# Questions on a Binder for a Bradyrhizobium Regulator

The surface that the binder covers is formed mostly by helices of the target, with a few loop residues among them. It mixes greasy side chains with charged and polar ones. The target is an AraC family transcriptional regulator from Bradyrhizobium, and the chain used here may be only one domain of it. The binder is a small protein of 67 residues. All structures and outcomes here are computed by prediction, and no experiment has confirmed any of them.

Target sequence: MKWKGRHADIMARFEEALAVRNEGHLNLSGLCATIGVPERTLRLCCAEFLGISPGRYHLLRRLNRARSALRRANPDTASVSEIARDHQFTELGRFAVAYRAVFGETPSSTLRRVSNGTE

Starting binder sequence: QEEEEEEEEEEERYIFETTFRVLANLYGVDSPEKAQKIKDYLAAQGVGPSNANPKDVREAFAEFLQQ

Backbone model:
């Protein structure tokens, strides 16, 4: 058995668990129990495959999905707060701060931006 | 032996697809067209299902996004 294949399998299980649990707060110990690996092992796999921690991946994954939703939404009918809650951000202020820190613009700016193509 | 080579090729393909998927989720790449453009860029850098080192995949993926 190849250890690189095992680490890839751990990463696949990690992603699946995040998708199924769909949680705002990352319960790392519970997630590791579900996957069947020690927390240190998951951290090493995330460093190898992603270059970041499991917690950072969970946050960035949700922020990027929220940005994609904001880009696709109709600015006349969509709500930043609803989209944030759809991605398990229960506090709009914290969402907006994290969002701006990562993307360099506010969620409202993304929603109001006229899309002329991809990206 | 030929069976071992096939197993290694299948494993490397699995590593590539898994790495690509988690990176696509990380960066919010949900368009099949954009995903294919990224795969084409990776292939031009010599990175793909037959050369699937996760660090190389990650770095080339990030490089594309900064263009």
């Amino acid at each position: 058995m190849k250890w690189k294949g095992r680490h890839a399998d751990i990463m696949a299980r990690f992603e699946e668990a995040l998708a199924v649990r769909n949680e705002g707060h990352l319960n790392l110990s519970g997630l590791c129990a579900t996957i069947g690996v020690p927390e240190r092992t998951l951290r090493l796999c995330c460093a190898e495959f992603l270059g970041i921690s499991p917690g950072r991946y969970h946050l960035l994954r949700r922020l990027n999905r929220a940005r994609s939703a904001l880009r696709r939404a109709n600015p006349d009918t969509a709500s930043v707060s609803e989209i944030a809650r759809d991605h398990q951000f229960t506090e709009l202020g914290r969402f907006a701060v994290a969002y701006r820190a990562v993307f360099g613009e506010t969620p409202s700016s993304t929603l109001r931006r006229v899309s002329n193509g991809t990206e | 032996q030929e069976e071992e080579e096939e197993e290694e090729e299948e494993e490397e393909r699995y590593i590539f697809e898994t790495t690509f998927r988690v990176l696509a989720n990380l960066y919010g790449v949900d368009s099949p067209e954009k995903a294919q453009k990224i795969k084409d860029y990776l292939a031009a850098q010599g990175v793909g299902p037959s050369n699937a080192n996760p660090k190389d995949v990650r770095e080339a993926f990030a490089e594309f996004l900064q263009q």

In the starting model, the binder's long first helix does most of the work. Its Y14, I15 and T18 lie near the target's A8, its T19 meets F49, and its V22 and L26 reach L50 and Y57. From the third helix, P54 touches F49 and R58 holds the stretch from E48 to G51. Each variant below is compared with the baseline, meaning the best design so far.

1. Could V22→W + L26→T, both on the first helix, strengthen the binder's hold on the target? No, it is predicted to bind far less well, and the baseline stays. V22 packs on the target's L50, while W22 turns to A8, M11, A12, E15 and F49. L26 packs on I52, Y57 and L60, but T26 keeps only Y57. Threonine is smaller and more polar, which probably costs greasy contact, though the two edits cannot be separated.

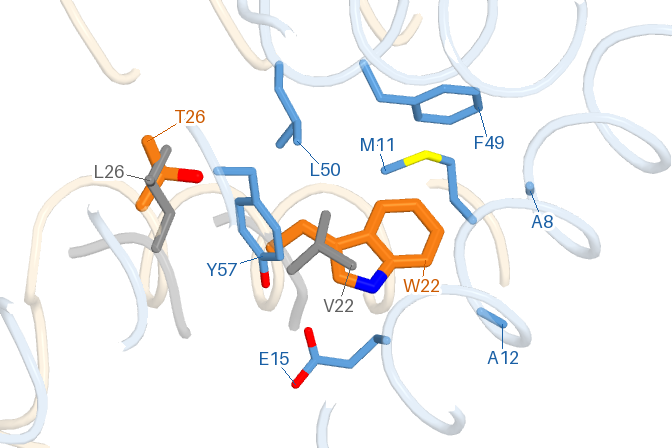
Close-up of V22→W and L26→T, with old side chains gray, new ones orange, and target residues including L50 and Y57 blue. Dashes in these pictures mark polar contacts in a single prediction; only those that persist from model to model count as bonds in the text.

2. If D30→E + P54→A + K55→R were made, would predicted binding suffer? Yes, it would be worse, so the baseline is kept. D30, in the loop after the first helix, has a salt bridge with the target's R72. E30 loses it and only grazes S68. A54 still packs on F49, and R55 makes no lasting contact. The lost charge pairing may be the reason, but three edits came together.

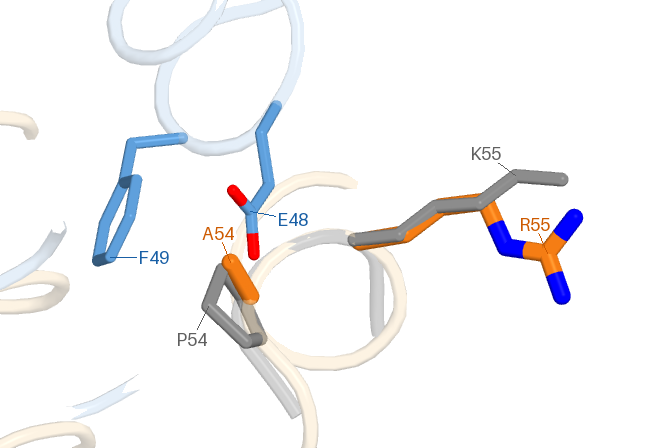
Close-up of P54→A and K55→R beside the target's E48 and F49.

3. Would the Y27→D + K34→H + P54→F variant hurt the binder's predicted grip on the target? Yes, badly, and it is dropped. In the baseline, Y27 and K34 make only marginal contact with the target's N64 and E119, while P54 packs on F49. The model no longer places the variant reliably, so its new contacts cannot be read and they offer no explanation.

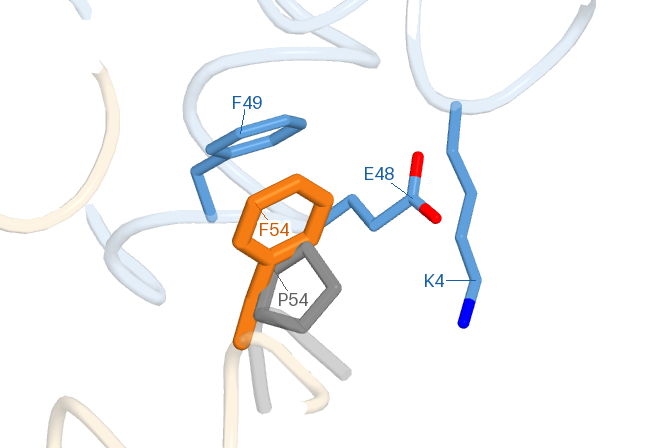
Close-up of P54→F with the target's K4, E48 and F49.

4. Does L23→M + R58→K render the binder less effective in the prediction? Yes, far less effective, and the baseline is unchanged. M23 packs on the target's L50, where L23 made only light contact. On the third helix, R58 hydrogen-bonds to the backbone of E48 and packs on L50 and G51, whereas K58 keeps only L50. Lysine carries the same charge but has fewer hydrogen-bonding groups, a likely part of the loss.

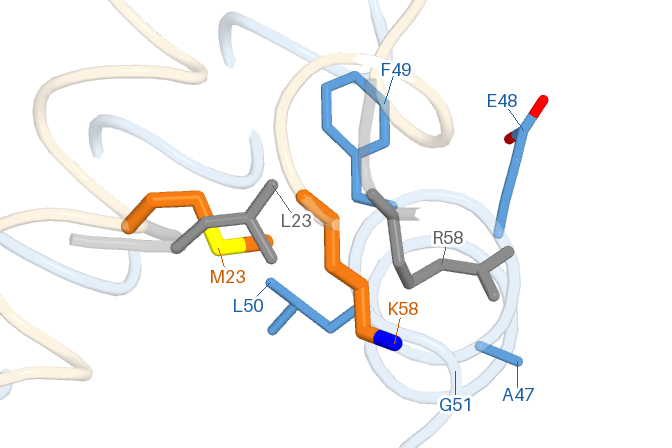
Close-up of L23→M and R58→K near the target's E48, L50 and G51.

5. Could Y14→H + I15→V + V22→L, all on the first helix, improve affinity for the target? Yes, predicted binding is better, and this variant becomes the baseline. H14 keeps its hydrogen bond to the target's D9 and its packing on A8. V15 keeps K4 but gives up G5 and A8. L22 trades L50 for M11, E15 and Y57. The larger greasy side chain at 22 may help, but no edit here was tested alone.

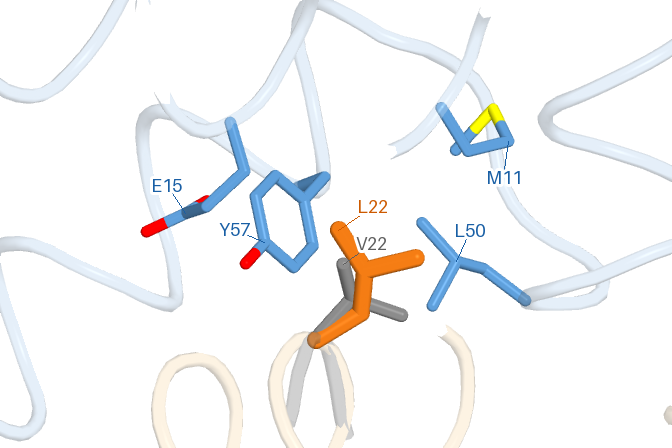
Close-up of V22→L with the target's M11, E15, L50 and Y57.

6. If E4→P + P54→R + R58→Q were made, would binding to the target be expected to drop? Yes, by a large margin, and the baseline holds. Residue 4 touches nothing on the target either way. R54 gains a hydrogen bond to the backbone of E48 and packs on F49 and L50. Q58 bonds to the backbone of L50, but the bonds R58 made to the backbones of E48 and F49 are gone. Glutamine is shorter and uncharged, so it probably replaces arginine poorly.

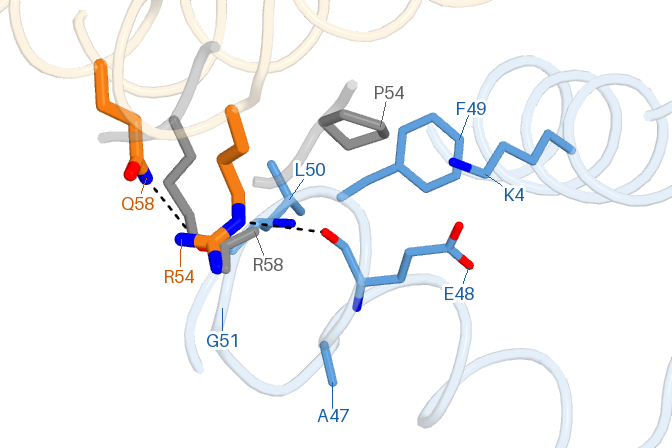
Close-up of P54→R and R58→Q around the target's E48, F49 and L50.

7. Would the E11→Y + L26→V + R58→V variant weaken the modelled grip on the target? Yes, severely, and it goes no further. E11 only brushes K2, and Y11 finds no steady partner. V26 still packs on Y57 and gains L50, but loses I52 and L60. V58 merely grazes F49, where R58 had hydrogen bonds and packing. Valine cannot form side-chain hydrogen bonds, which probably matters at 58.

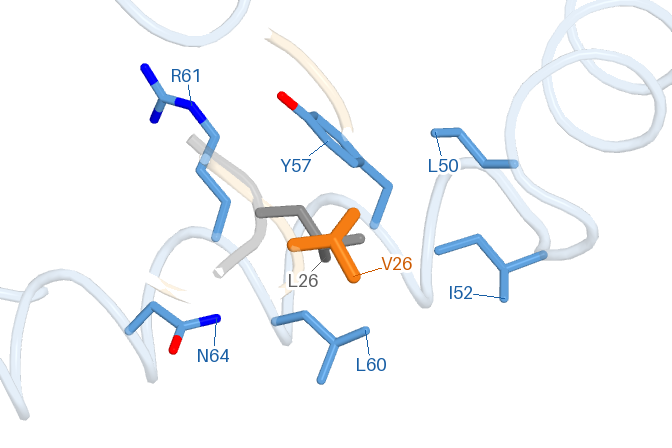
Close-up of L26→V with the target's I52, Y57, L60 and N64.

8. Does V15→W + T19→W + L22→A make the binder less effective by prediction? Yes, much less, and the baseline remains. W15 moves from the target's K4 to A8. W19 still packs on F49 and adds a hydrogen bond to its backbone. A22 keeps Y57 but loses M11 and E15. The whole binder shifts, and H14 loses its bond to D9. Two bulky rings may be too much for this face of the helix, though the edits cannot be judged singly.

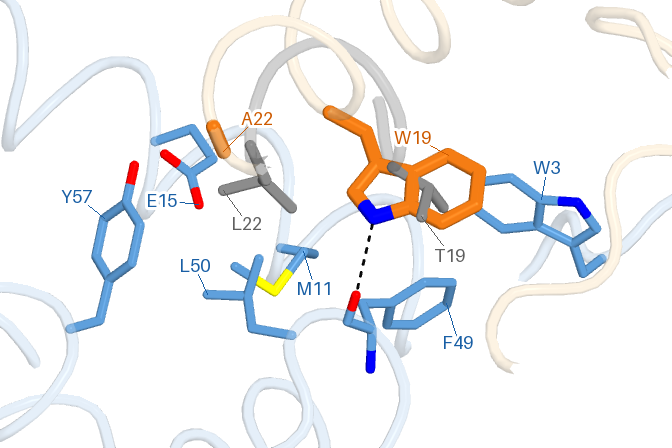
Close-up of T19→W and L22→A with the target's M11, F49 and Y57.

9. Could E11→K + R58→K raise the predicted affinity? No, it is predicted to lower it, so the baseline stays. K11 has no steady contact, in a region where the target presents K2 and K4. K58 keeps its packing on L50 but loses G51 and the hydrogen bonds to the backbones of E48 and F49. As before, lysine's fewer hydrogen-bonding groups are a plausible reason.

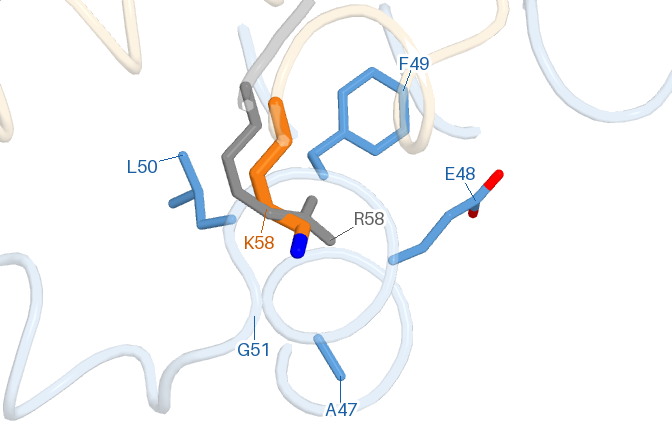
Close-up of R58→K beside the target's E48, F49, L50 and G51.

10. If E11→K + L22→T + Y27→D were made, would the predicted complex suffer? Yes, greatly, and the variant is set aside. The baseline's L22 packs on the target's M11, E15 and Y57, while E11 and Y27 contribute little. The variant has no dependable placement, so its contacts say nothing. Putting polar threonine at a greasy contact is one possible cause.

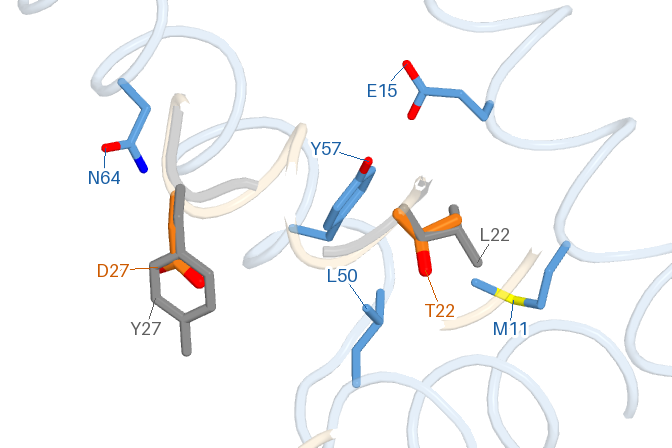
Close-up of L22→T and Y27→D with the target's M11, Y57 and N64.

11. Would the T18→S + T19→M variant harm the binder's expected hold on the target? Yes, by a wide margin, and the baseline is kept. T18 packs on the target's A8, M11 and A12, but S18 only skims A8. M19 still packs on F49, as T19 did, while P54 slides from F49 to E48. Serine lacks threonine's methyl group, which may explain the lost packing at 18.

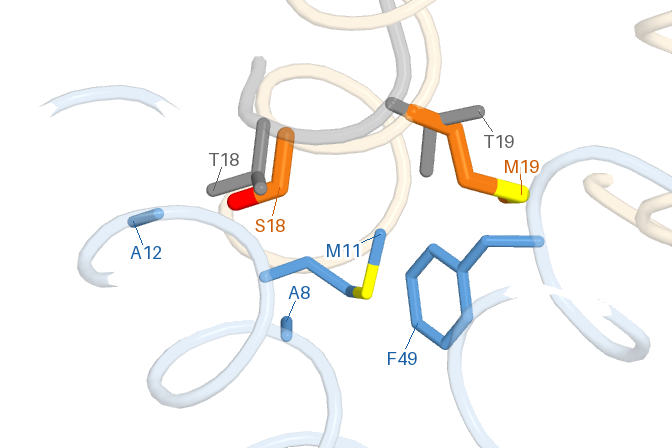
Close-up of T18→S and T19→M with the target's A8, M11, A12 and F49.

12. Does T19→S + D30→E + P54→A render the binder less effective at binding in the model? No, more effective, and it becomes the new baseline. S19 still packs on the target's F49. E30 gives up the salt bridge with R72 for a hydrogen bond to S68. A54 packs on both E48 and F49, and N25 now bonds to Y57. Smaller side chains at 19 and 54 may let the helices sit well around F49. D30→E and P54→A did worse earlier, but alongside K55→R and on another baseline, so their own effects stay open.

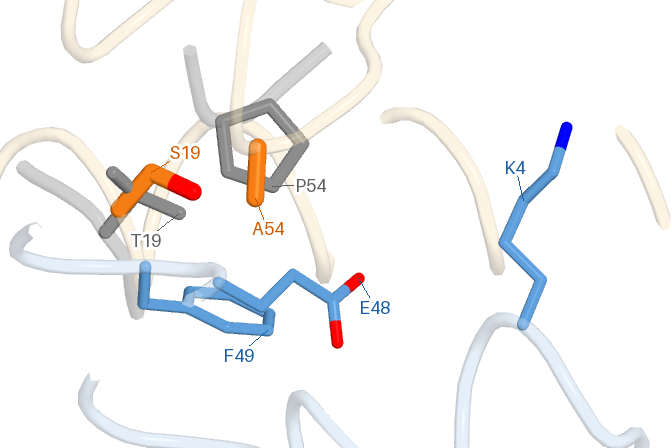
Close-up of T19→S and P54→A around the target's E48 and F49.

13. Could E12→W + L23→I + N25→S, all on the first helix, increase predicted binding? No, it cuts it sharply, and the baseline stands. E12 has a salt bridge with the target's K4, while W12 packs on M1 instead. I23 still packs on L50. N25 hydrogen-bonds to E15 and Y57, but S25 reaches only R65. Serine's smaller polar group probably cannot replace asparagine's pair of bonds, although the other edits may share the blame.

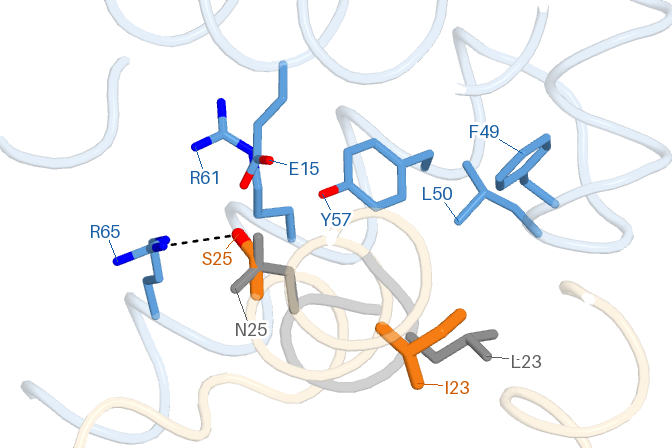
Close-up of L23→I and N25→S with the target's E15, L50, Y57 and R65.

14. If E2→T + E59→K were made, would binding to the target be predicted to suffer? No, it would hold about steady, and the baseline is not replaced. Neither position has a steady contact with the target, before or after. That fits the flat result, even though E59→K reverses a charge.

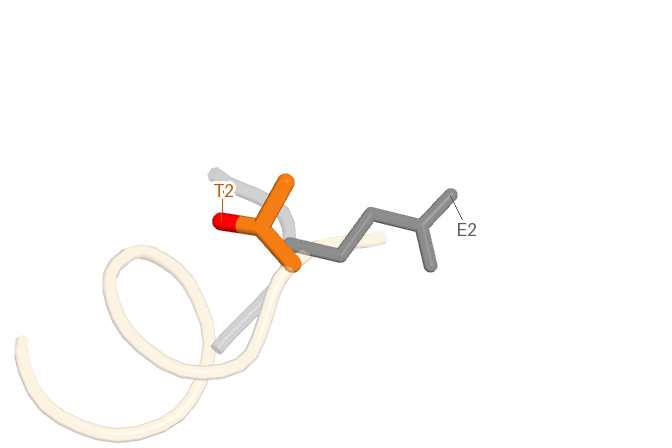
Close-up of E2→T, with no target residue near enough to be drawn.

15. Would the L23→I + K55→R variant loosen the predicted grip on the target? Yes, it would be worse, and the baseline remains. I23 packs on the target's L50 just as L23 did, and residue 55 barely meets E48 in either form. The visible loss is at N25, which no longer touches Y57. Isoleucine's different branching may disturb the helix's fit, but the contacts do not settle it.

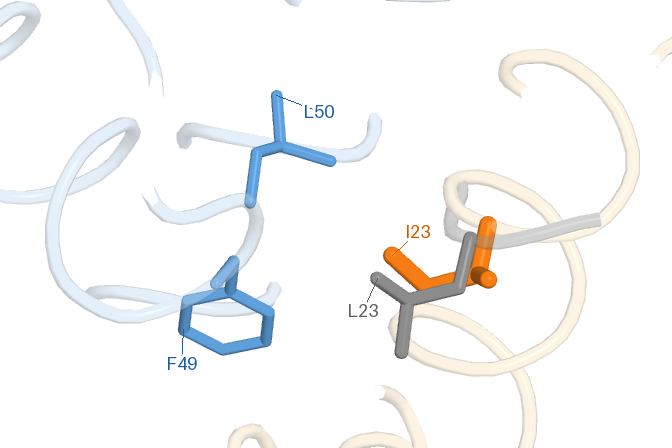
Close-up of L23→I with the target's F49 and L50.

16. Does E11→A + E12→A leave the binder less effective in the prediction? No, more effective, and it is carried forward as the baseline. E11 packs on the target's K2, while A11 packs on W3 and K4. A12 touches nothing, so the salt bridge from E12 to K4 is lost. A small nonpolar side chain may suit the spot beside W3, but the contacts do not show why losing the salt bridge is tolerated.

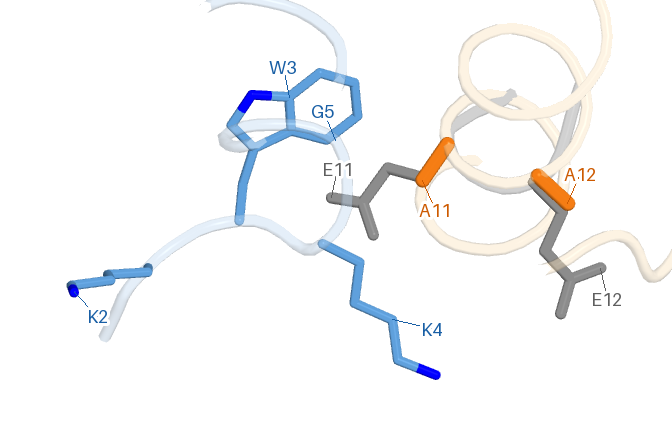
Close-up of E11→A and E12→A with the target's K2, W3, K4 and G5.

17. Could A24→S + K55→R lift the binder's predicted affinity? No, binding likely stays level, and the baseline is unchanged. Residue 24, on the first helix, has no steady target contact in either form. Residue 55, on the third, lightly meets E48 as lysine or arginine. Both carry a positive charge, so little changes there.

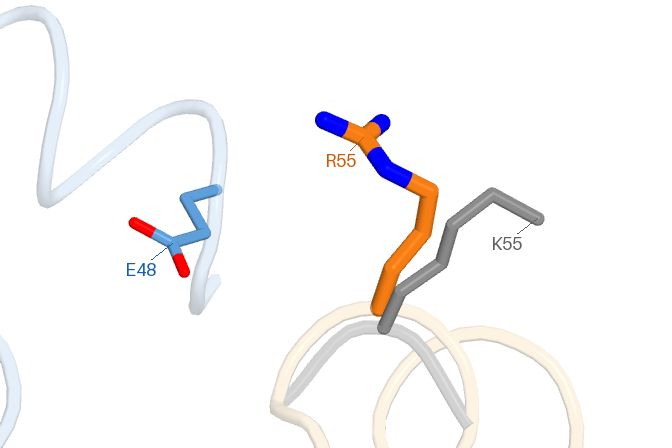
Close-up of K55→R beside the target's E48.

18. If A11→V + L22→E + A54→M were made, would predicted binding fall? Yes, very far, and the variant is rejected. The baseline's A11 packs on the target's W3 and K4, L22 on M11, E15 and Y57, and A54 on E48 and F49. The variant cannot be placed with confidence, so its contacts are unreadable. A negative charge at 22, close to the target's own E15, is a plausible problem.

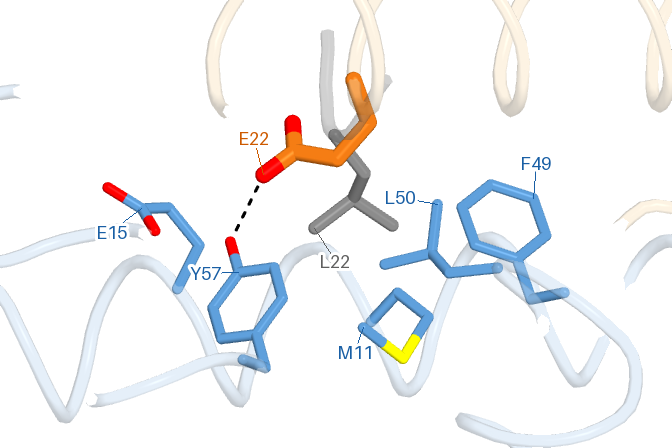
Close-up of L22→E with the target's M11, E15, L50 and Y57.

19. Would the E17→A + A24→S + K55→R variant weaken the binder's expected hold? No, it should stay about the same, and the baseline is kept. Residues 17 and 24 make no steady contact before or after, and residue 55 still only grazes the target's E48. Edits with so little contact to alter would be expected to change little.

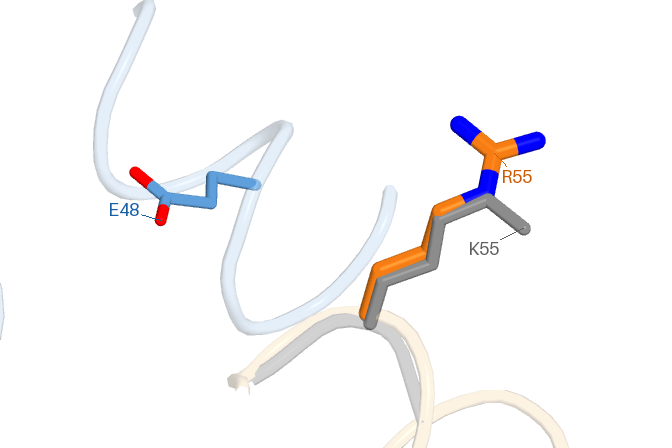
Close-up of K55→R with the target's E48.

The best design overall is therefore the variant from question 16, which holds all the edits carried forward. It is predicted to bind far better than the starting design.

Final binder sequence: QEEEEEEEEEAARHVFETSFRLLANLYGVESPEKAQKIKDYLAAQGVGPSNANAKDVREAFAEFLQQ

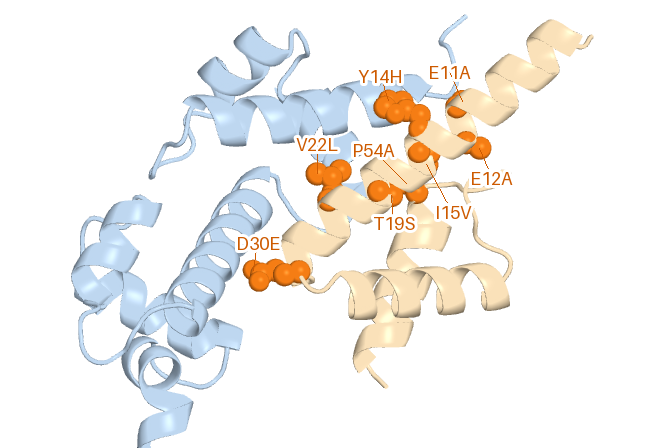
The whole final complex, target pale blue and binder pale orange, with side chains that differ from the start shown as orange spheres.

What does this target seem to want from a binder? The predictions favor a greasy first helix, with leucine at 22 against M11, E15 and Y57, at 23 against L50, and at 26 against I52, Y57 and L60. Every replacement tried for these leucines came in a losing variant. They also favor threonine at 18 by A8, M11 and A12, asparagine at 25 for E15 and Y57, and arginine at 58 for the backbone of E48. Lysine, glutamine and valine at 58 all came in losing variants.

Small side chains look best where the helices meet F49. Serine at 19 came with a gain, and tryptophan and methionine with losses. Alanine at 54 has a mixed record, but phenylalanine, arginine and methionine there only accompanied losses. Alanine at 11, near W3 and K4, came with a gain, while lysine, tyrosine and valine did not. Histidine at 14, valine at 15 and glutamate at 30 also belong to the best design, though their separate worth is unknown. What to avoid, on these predictions, is polar or charged residues at the greasy positions and bulk near F49. Since every variant combined edits, these remain leanings, not proven rules.